Scientist: The target is a thioredoxin-dependent peroxiredoxin from Flavobacteriales: MKLGDHIPTFSLEDNKGNWFNSDEFLYKKYFVLFFYPMNFTPMCTKEVCQFRDVNTDFNALDAVIVGINGQSTSSHEKFYTKHQLNFPLLSDKGAKLSKLLGIKKKFGLITPRETFVFNKQGKLIKHIVSNVAETHIEEAMQAIKKDQEN

The starting minibinder is: MKYKAIVILESKKDHLEIELAAKFNSLEEVRKALEGVRLWLKPEIPPESLKRLKVKITIKNRETGVEESFTFWFEEWKREAKALLKEIKAN

Computed backbone of the complex, before any changes:
Amino acid sequence: MKLGDHIPTFSLEDNKGNWFNSDEFLYKKYFVLFFYPMNFTPMCTKEVCQFRDVNTDFNALDAVIVGINGQSTSSHEKFYTKHQLNFPLLSDKGAKLSKLLGIKKKFGLITPRETFVFNKQGKLIKHIVSNVAETHIEEAMQAIKKDQEN
Amino acid sequence: MKYKAIVILESKKDHLEIELAAKFNSLEEVRKALEGVRLWLKPEIPPESLKRLKVKITIKNRETGVEESFTFWFEEWKREAKALLKEIKAN
Repeated sequence: MKLGDHIPTFSLEDNKGNWFNSDEFLYKKYFVLFFYPMNFTPMCTKEVCQFRDVNTDFNALDAVIVGINGQSTSSHEKFYTKHQLNFPLLSDKGAKLSKLLGIKKKFGLITPRETFVFNKQGKLIKHIVSNVAETHIEEAMQAIKKDQEN
Repeated sequence: MKYKAIVILESKKDHLEIELAAKFNSLEEVRKALEGVRLWLKPEIPPESLKRLKVKITIKNRETGVEESFTFWFEEWKREAKALLKEIKAN
């Protein structure tokens, strides 16, 4: 995906068994999609918990955060409950959304650490590729604030 | 794509339950992918948890329908993955 590309239409199952539809937020919210390799590893837990800790700050900017990897809704719910998360975790079965966004899995198997930020018009305003959790949060926040000043 | 690989990682004590799956064009691609995952996991999981990590690798040849699975401890990964690849190649 390139900056300015439109958010693809998608529907994925979240950790609670509900369908998450991308169209629900179009023209209403900024959309922060963060992809992470897997549930329960120390590095991925740190990243997801850091997003949890700043979720209120993103919500105050009219932004919703969504975590995504290819694992099951059951795995997501266990991870969600264990760490008292406060945003949805989506199951990207068959890499449907990953393929639409052009995400290249590490070794063909591992979802990389990538974050996509879309504005209220559904335009990609930031694409973050980093192994540093703080970079994803800082750059996503800055991109939203900058977009709001325009 | 000719081959499907599924990697299941489990440790009840550490609350780890992970499934990775992908399709590949060749067994050499599968071999490289499995070794990459093994090396990636080492710094991601604490050493004491790695000792308790049970690994199941399944490889299916989608053209012939041949499917083989090995279950082993993480420390046995290099040996067991090599043996599994030989088993799939031989059939």

All structures and binding effects here are computational predictions, with no experimental measurements behind them.

Binder F24, on strand 2, rests against target L109. If we swap in F24L, does the binder hold on any differently?

Colleague: Yes, it is predicted to lose hold, and no reliable bound arrangement emerges. Leucine is still hydrophobic, so the ring's size or flat shape probably matters. The starting design remains the parent.

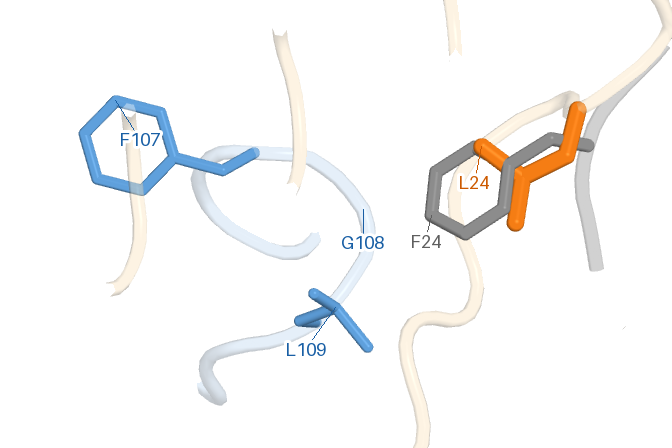
F24L overlaid on the parent's pose, with the old side chain gray, the new one orange, and target F107, G108 and L109 blue. Dashes in these pictures mark polar contacts in a single prediction; the text goes by what most predictions agree on, which may be fewer bonds.

Scientist: Binder E19, also on strand 2, grazes target Q71. Does E19D retain, exceed or fall short of the parent's binding?

Colleague: It falls short in the prediction, and its placement is uncertain. So faint a contact hardly explains that. Aspartate keeps the charge but generally suits strands less well, which may contribute.

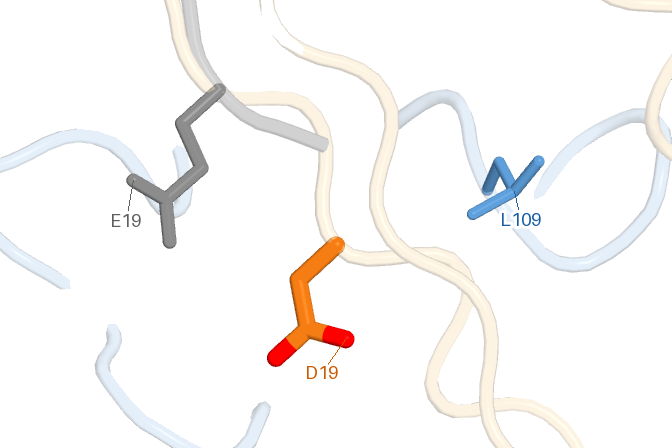
E19D overlaid on the parent's pose, near target L109.

Scientist: Binder G36, in helix 1, just brushes target F107. How does G36I change affinity?

Colleague: It probably lowers it, with no dependable pose predicted. A branched side chain may take up room that target F107 needs against the helix.

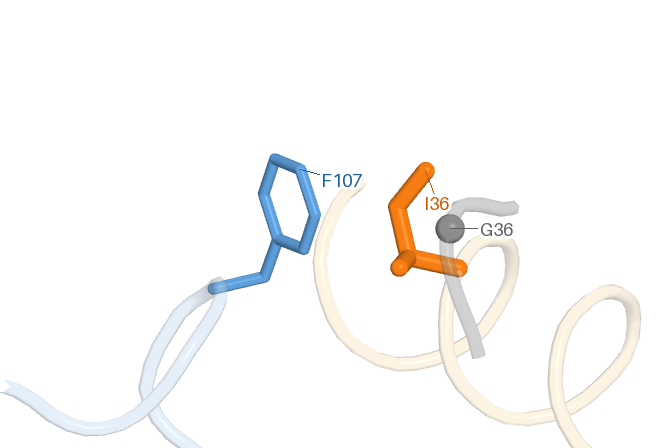
G36I beside target F107.

Scientist: Binder A22, on strand 2, sits against target L109. True or false: A22G would cost some binding.

Colleague: False; predicted binding improves greatly, and this becomes the parent. G22 only skims target G108 and L109, while binder F24 gains contact with G108. Removing the methyl group may let this target loop settle closer.

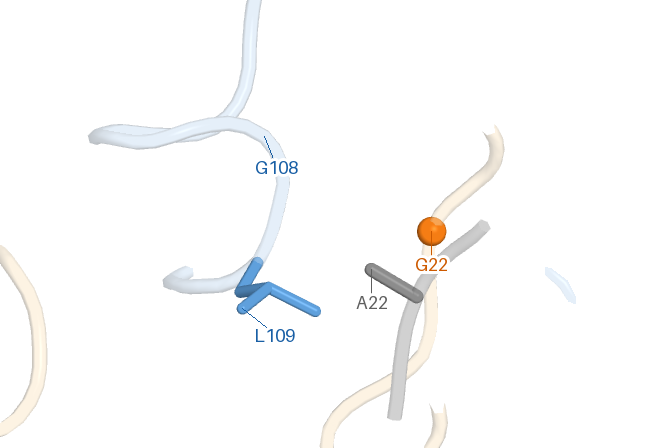
A22G beside target G108 and L109.

Scientist: Binder I18, on strand 2, touches target M38 and Q71. Binder E44, in helix 1, touches target M43 and forms a salt bridge with R113. Is I18V with E44W likely to make the binder stickier?

Colleague: No, it is predicted to be less sticky. V18 keeps the same partners, and W44 lies against M43 and R113 without the charge pairing. Binder W40 gains target K106, while binder A33 loses target F107. Losing the acid may hurt, but the mutations' effects can't be separated.

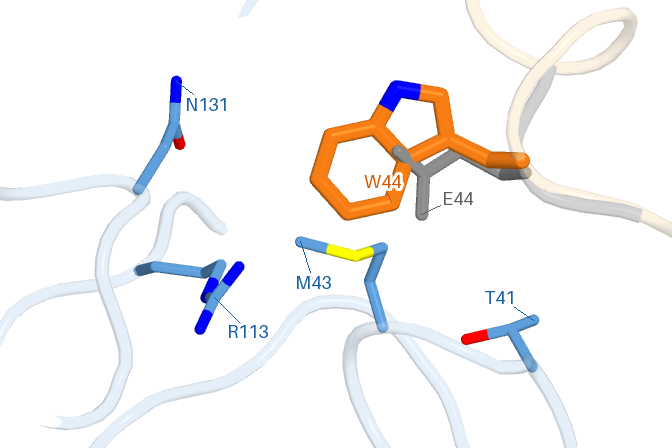
E44W among target T41, M43, R113 and N131.

Scientist: Binder A33, in helix 1, nestles against target F107. Would you expect A33I to loosen the hold?

Colleague: Yes, the modelled hold loosens sharply, leaving no trustworthy pose. The space beside F107 probably fits a methyl group but not isoleucine.

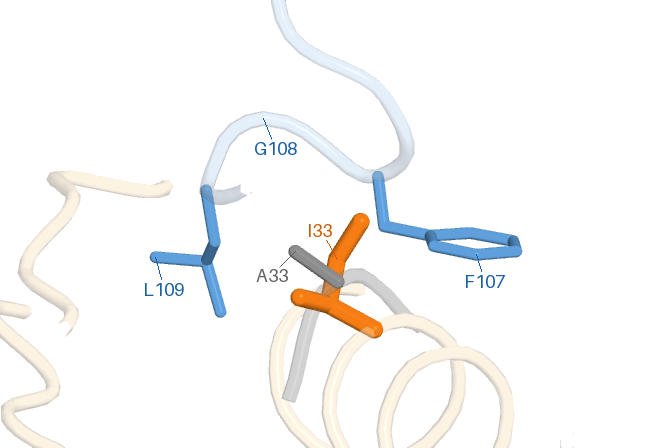
A33I near target F107, G108 and L109.

Scientist: Binder E44 meets target M43 and R113, and the binder's neighbouring loop residue I45 grazes target T41. With E44L and I45V swapped in, does it hold on differently?

Colleague: Yes, it loses much of its predicted hold and can't be placed reliably. Removing the charge beside R113 and shortening the loop side chain could both contribute.

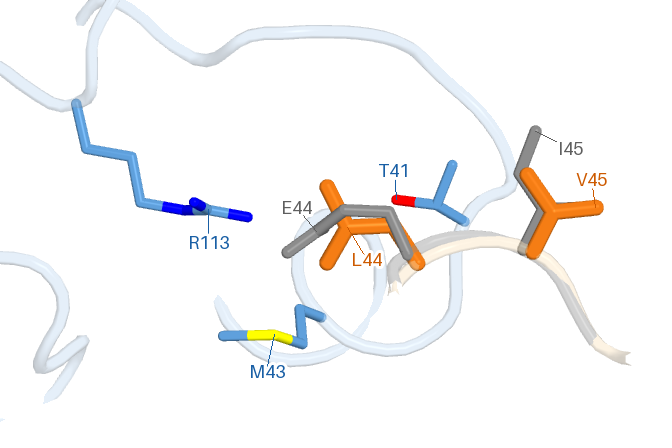
E44L and I45V overlaid on the parent's pose, with target T41, M43 and R113.

Scientist: In the parent carrying A22G, binder F24 contacts target G108 and L109. Does F24L here retain, exceed or fall short of the parent's binding?

Colleague: It falls far short in the prediction, again without a credible pose. Leucine fares poorly with either alanine or glycine at 22, suggesting that the aromatic ring covers this target loop better.

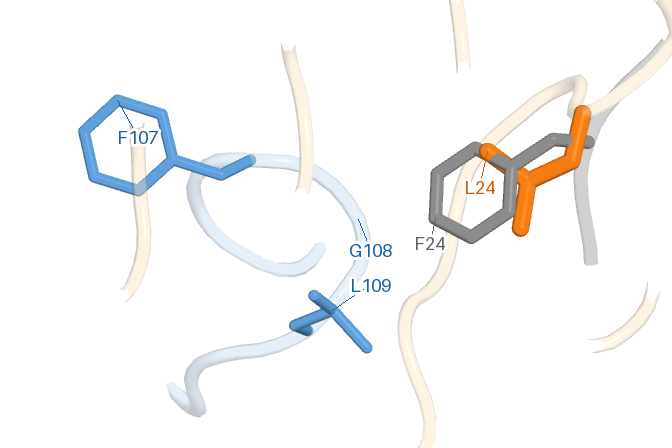
F24L overlaid on the G22 parent's pose, with target F107, G108 and L109.

Scientist: Binder A21, on strand 2, makes a backbone hydrogen bond to target K105. What does A21Y do to affinity?

Colleague: Predicted affinity stays about the same, so the parent keeps alanine. Tyrosine preserves that bond, touches target G94 and hydrogen-bonds to its backbone. Those additions may only repay the cost of immobilizing and desolvating the side chain.

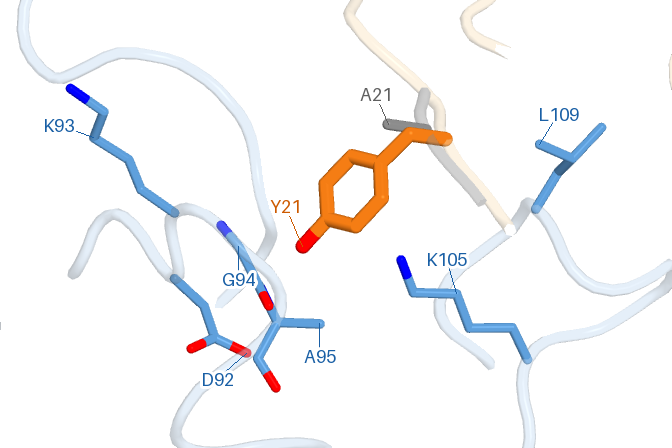
A21Y with target residues including G94, K105 and L109.

Scientist: Binder E17, on strand 2, hydrogen-bonds through its backbone to target Q71. True or false: E17H would cost some binding.

Colleague: False; computed binding is retained, and the parent stands. H17 only brushes target Q71 and S75, while binder W40 picks up target K106. The changes may offset each other.

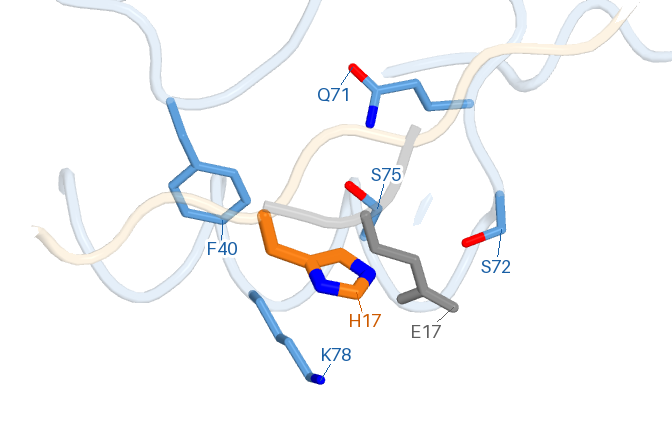
E17H with target residues including Q71, S75 and K78.

Scientist: Binder I18 lies against target M38 and Q71. Is I18A likely to make the binder stickier?

Colleague: Yes, it is predicted to be stickier, and I18A joins A22G in the parent. A18 still touches M38. Binder L9 now reaches M38 too, binder L16 meets target T41, and binder E17 forms a salt bridge with target K78. Less bulk may let the surrounding strands seat better. The earlier valine was a smaller trim, confounded by E44W.

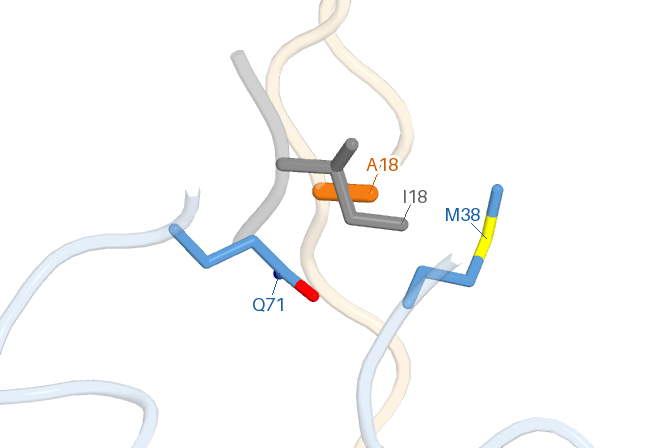
I18A beside target M38 and Q71.

Scientist: Binder A21 bonds to target K105, while binder E44 engages target M43 and R113. Would you expect A21G with E44R to loosen the hold?

Colleague: Yes, the predicted hold loosens. G21 keeps the backbone bond, but R44 merely grazes target P42, and the new contacts of binder L9 and L16 disappear. Target R113 may repel arginine, and glycine may make the strand floppier; either could be responsible.

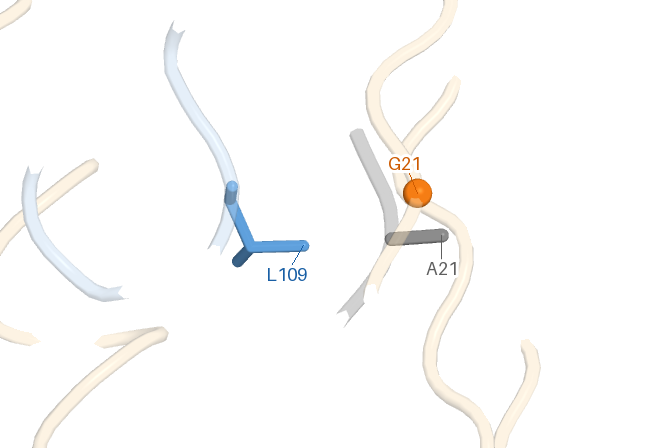
A21G near target L109.

Scientist: Binder A83, in helix 3, has no consistent contact with the target. Does swapping in A83K change the hold?

Colleague: Not really; the prediction is much as before, and the parent stays. Lysine finds no lasting partner either, as expected away from the interface.

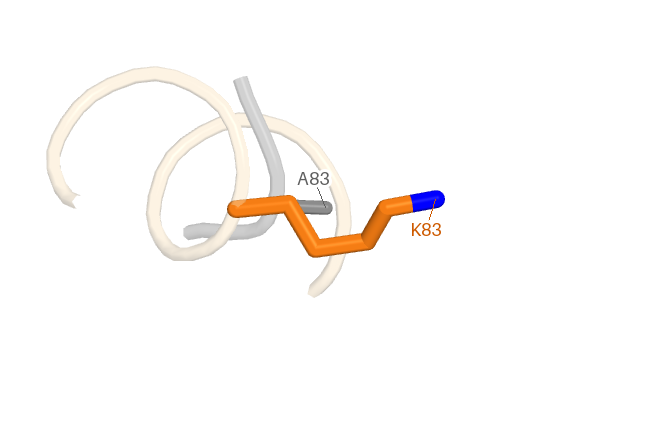
A83K, with no target residue close enough to draw.

Scientist: Binder H15, on strand 2, touches target F40 and K82 and hydrogen-bonds to the latter. Binder I45 now skims target P42. Does H15Y with I45L retain, exceed or fall short of the parent's binding?

Colleague: It exceeds it in the prediction, and both mutations enter the parent. Y15 lies against F40 and K82 without the hydrogen bond. L45 settles against target T41, which binder L16 lets go. A larger ring may cover F40 and the lysine's hydrocarbon stem better, and leucine's branching may suit T41, but neither mutation can take sole credit.

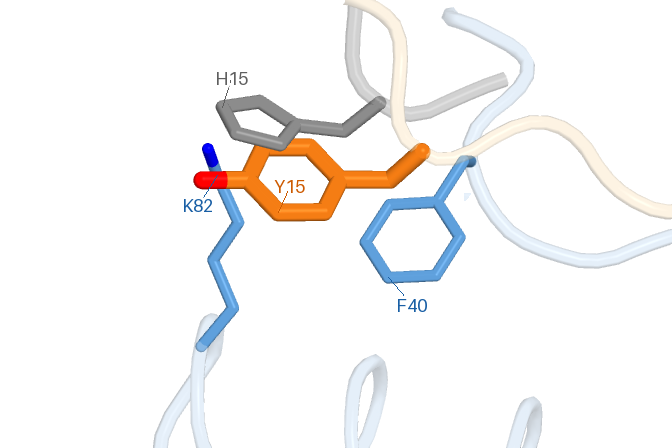
H15Y beside target F40 and K82.

Scientist: Binder G36 lightly touches target F107, and binder L45 rests on target T41. How does G36V with L45N change affinity?

Colleague: It lowers predicted affinity steeply. V36 contacts F107, but binder A33, V37 and W40 all lose that ring, with A33 meeting target L109 instead. N45 only brushes target P42. Valine may push F107 out of its seat, consistent with G36I, though losing leucine's contact could also matter.

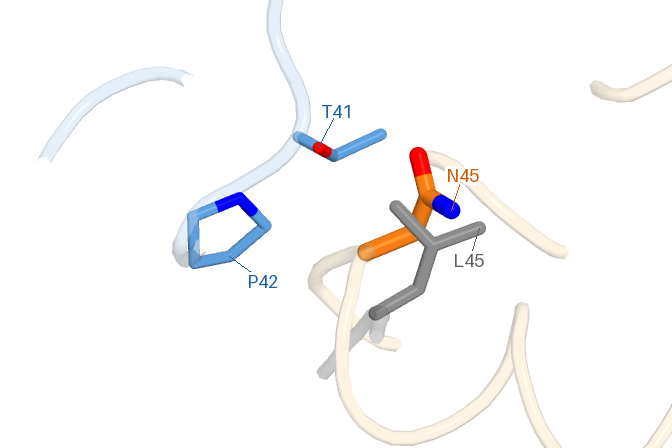
L45N beside target T41 and P42.

Scientist: Binder E44 still touches target M43 and pairs with target R113. Would you expect E44D to loosen the hold?

Colleague: No, the modelled hold is about unchanged, and the parent keeps glutamate. D44 lacks the salt bridge but hydrogen-bonds to target T41 and the backbone of M43, which it still touches. Binder P46 loses target P42. The shorter acid seems to trade one polar arrangement for another.

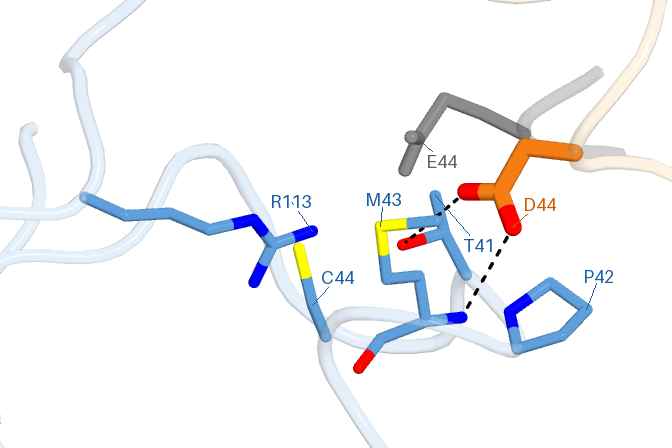
E44D among target T41, P42, M43, C44 and R113.

Scientist: Which design comes out best overall?

Colleague: The one carrying H15Y, I18A, A22G and I45L, with a confidently modelled interface and far better predicted binding than the start: MKYKAIVILESKKDYLEAELAGKFNSLEEVRKALEGVRLWLKPELPPESLKRLKVKITIKNRETGVEESFTFWFEEWKREAKALLKEIKAN

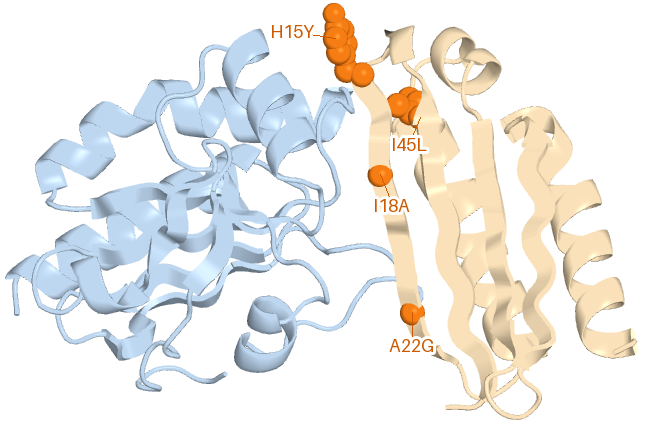
The final complex, with the target pale blue, the binder pale orange, and side chains that differ from the start as orange spheres.

Scientist: What does this target want from a binder?

Colleague: The predictions favor close hydrophobic packing around its loops. Target F107, L109 and I110 meet binder V37, while binder W40 spans target P37, M38, F107 and I110, though neither binder position is varied here. Around them, the binder does best with phenylalanine at 24, alanine at 18 and 33, and glycine at 22 and 36. Binder 17 and 21 supply backbone hydrogen bonds to target Q71 and K105.

Along target F40 to M43, the predictions favor binder Y15 and L45 as a pair, and an acid of either length at 44, although every nonacidic replacement there comes with a second mutation. They disfavor crowding target F107 from binder 33 or 36, trading the ring at 24 for leucine, and shortening binder E19 to aspartate.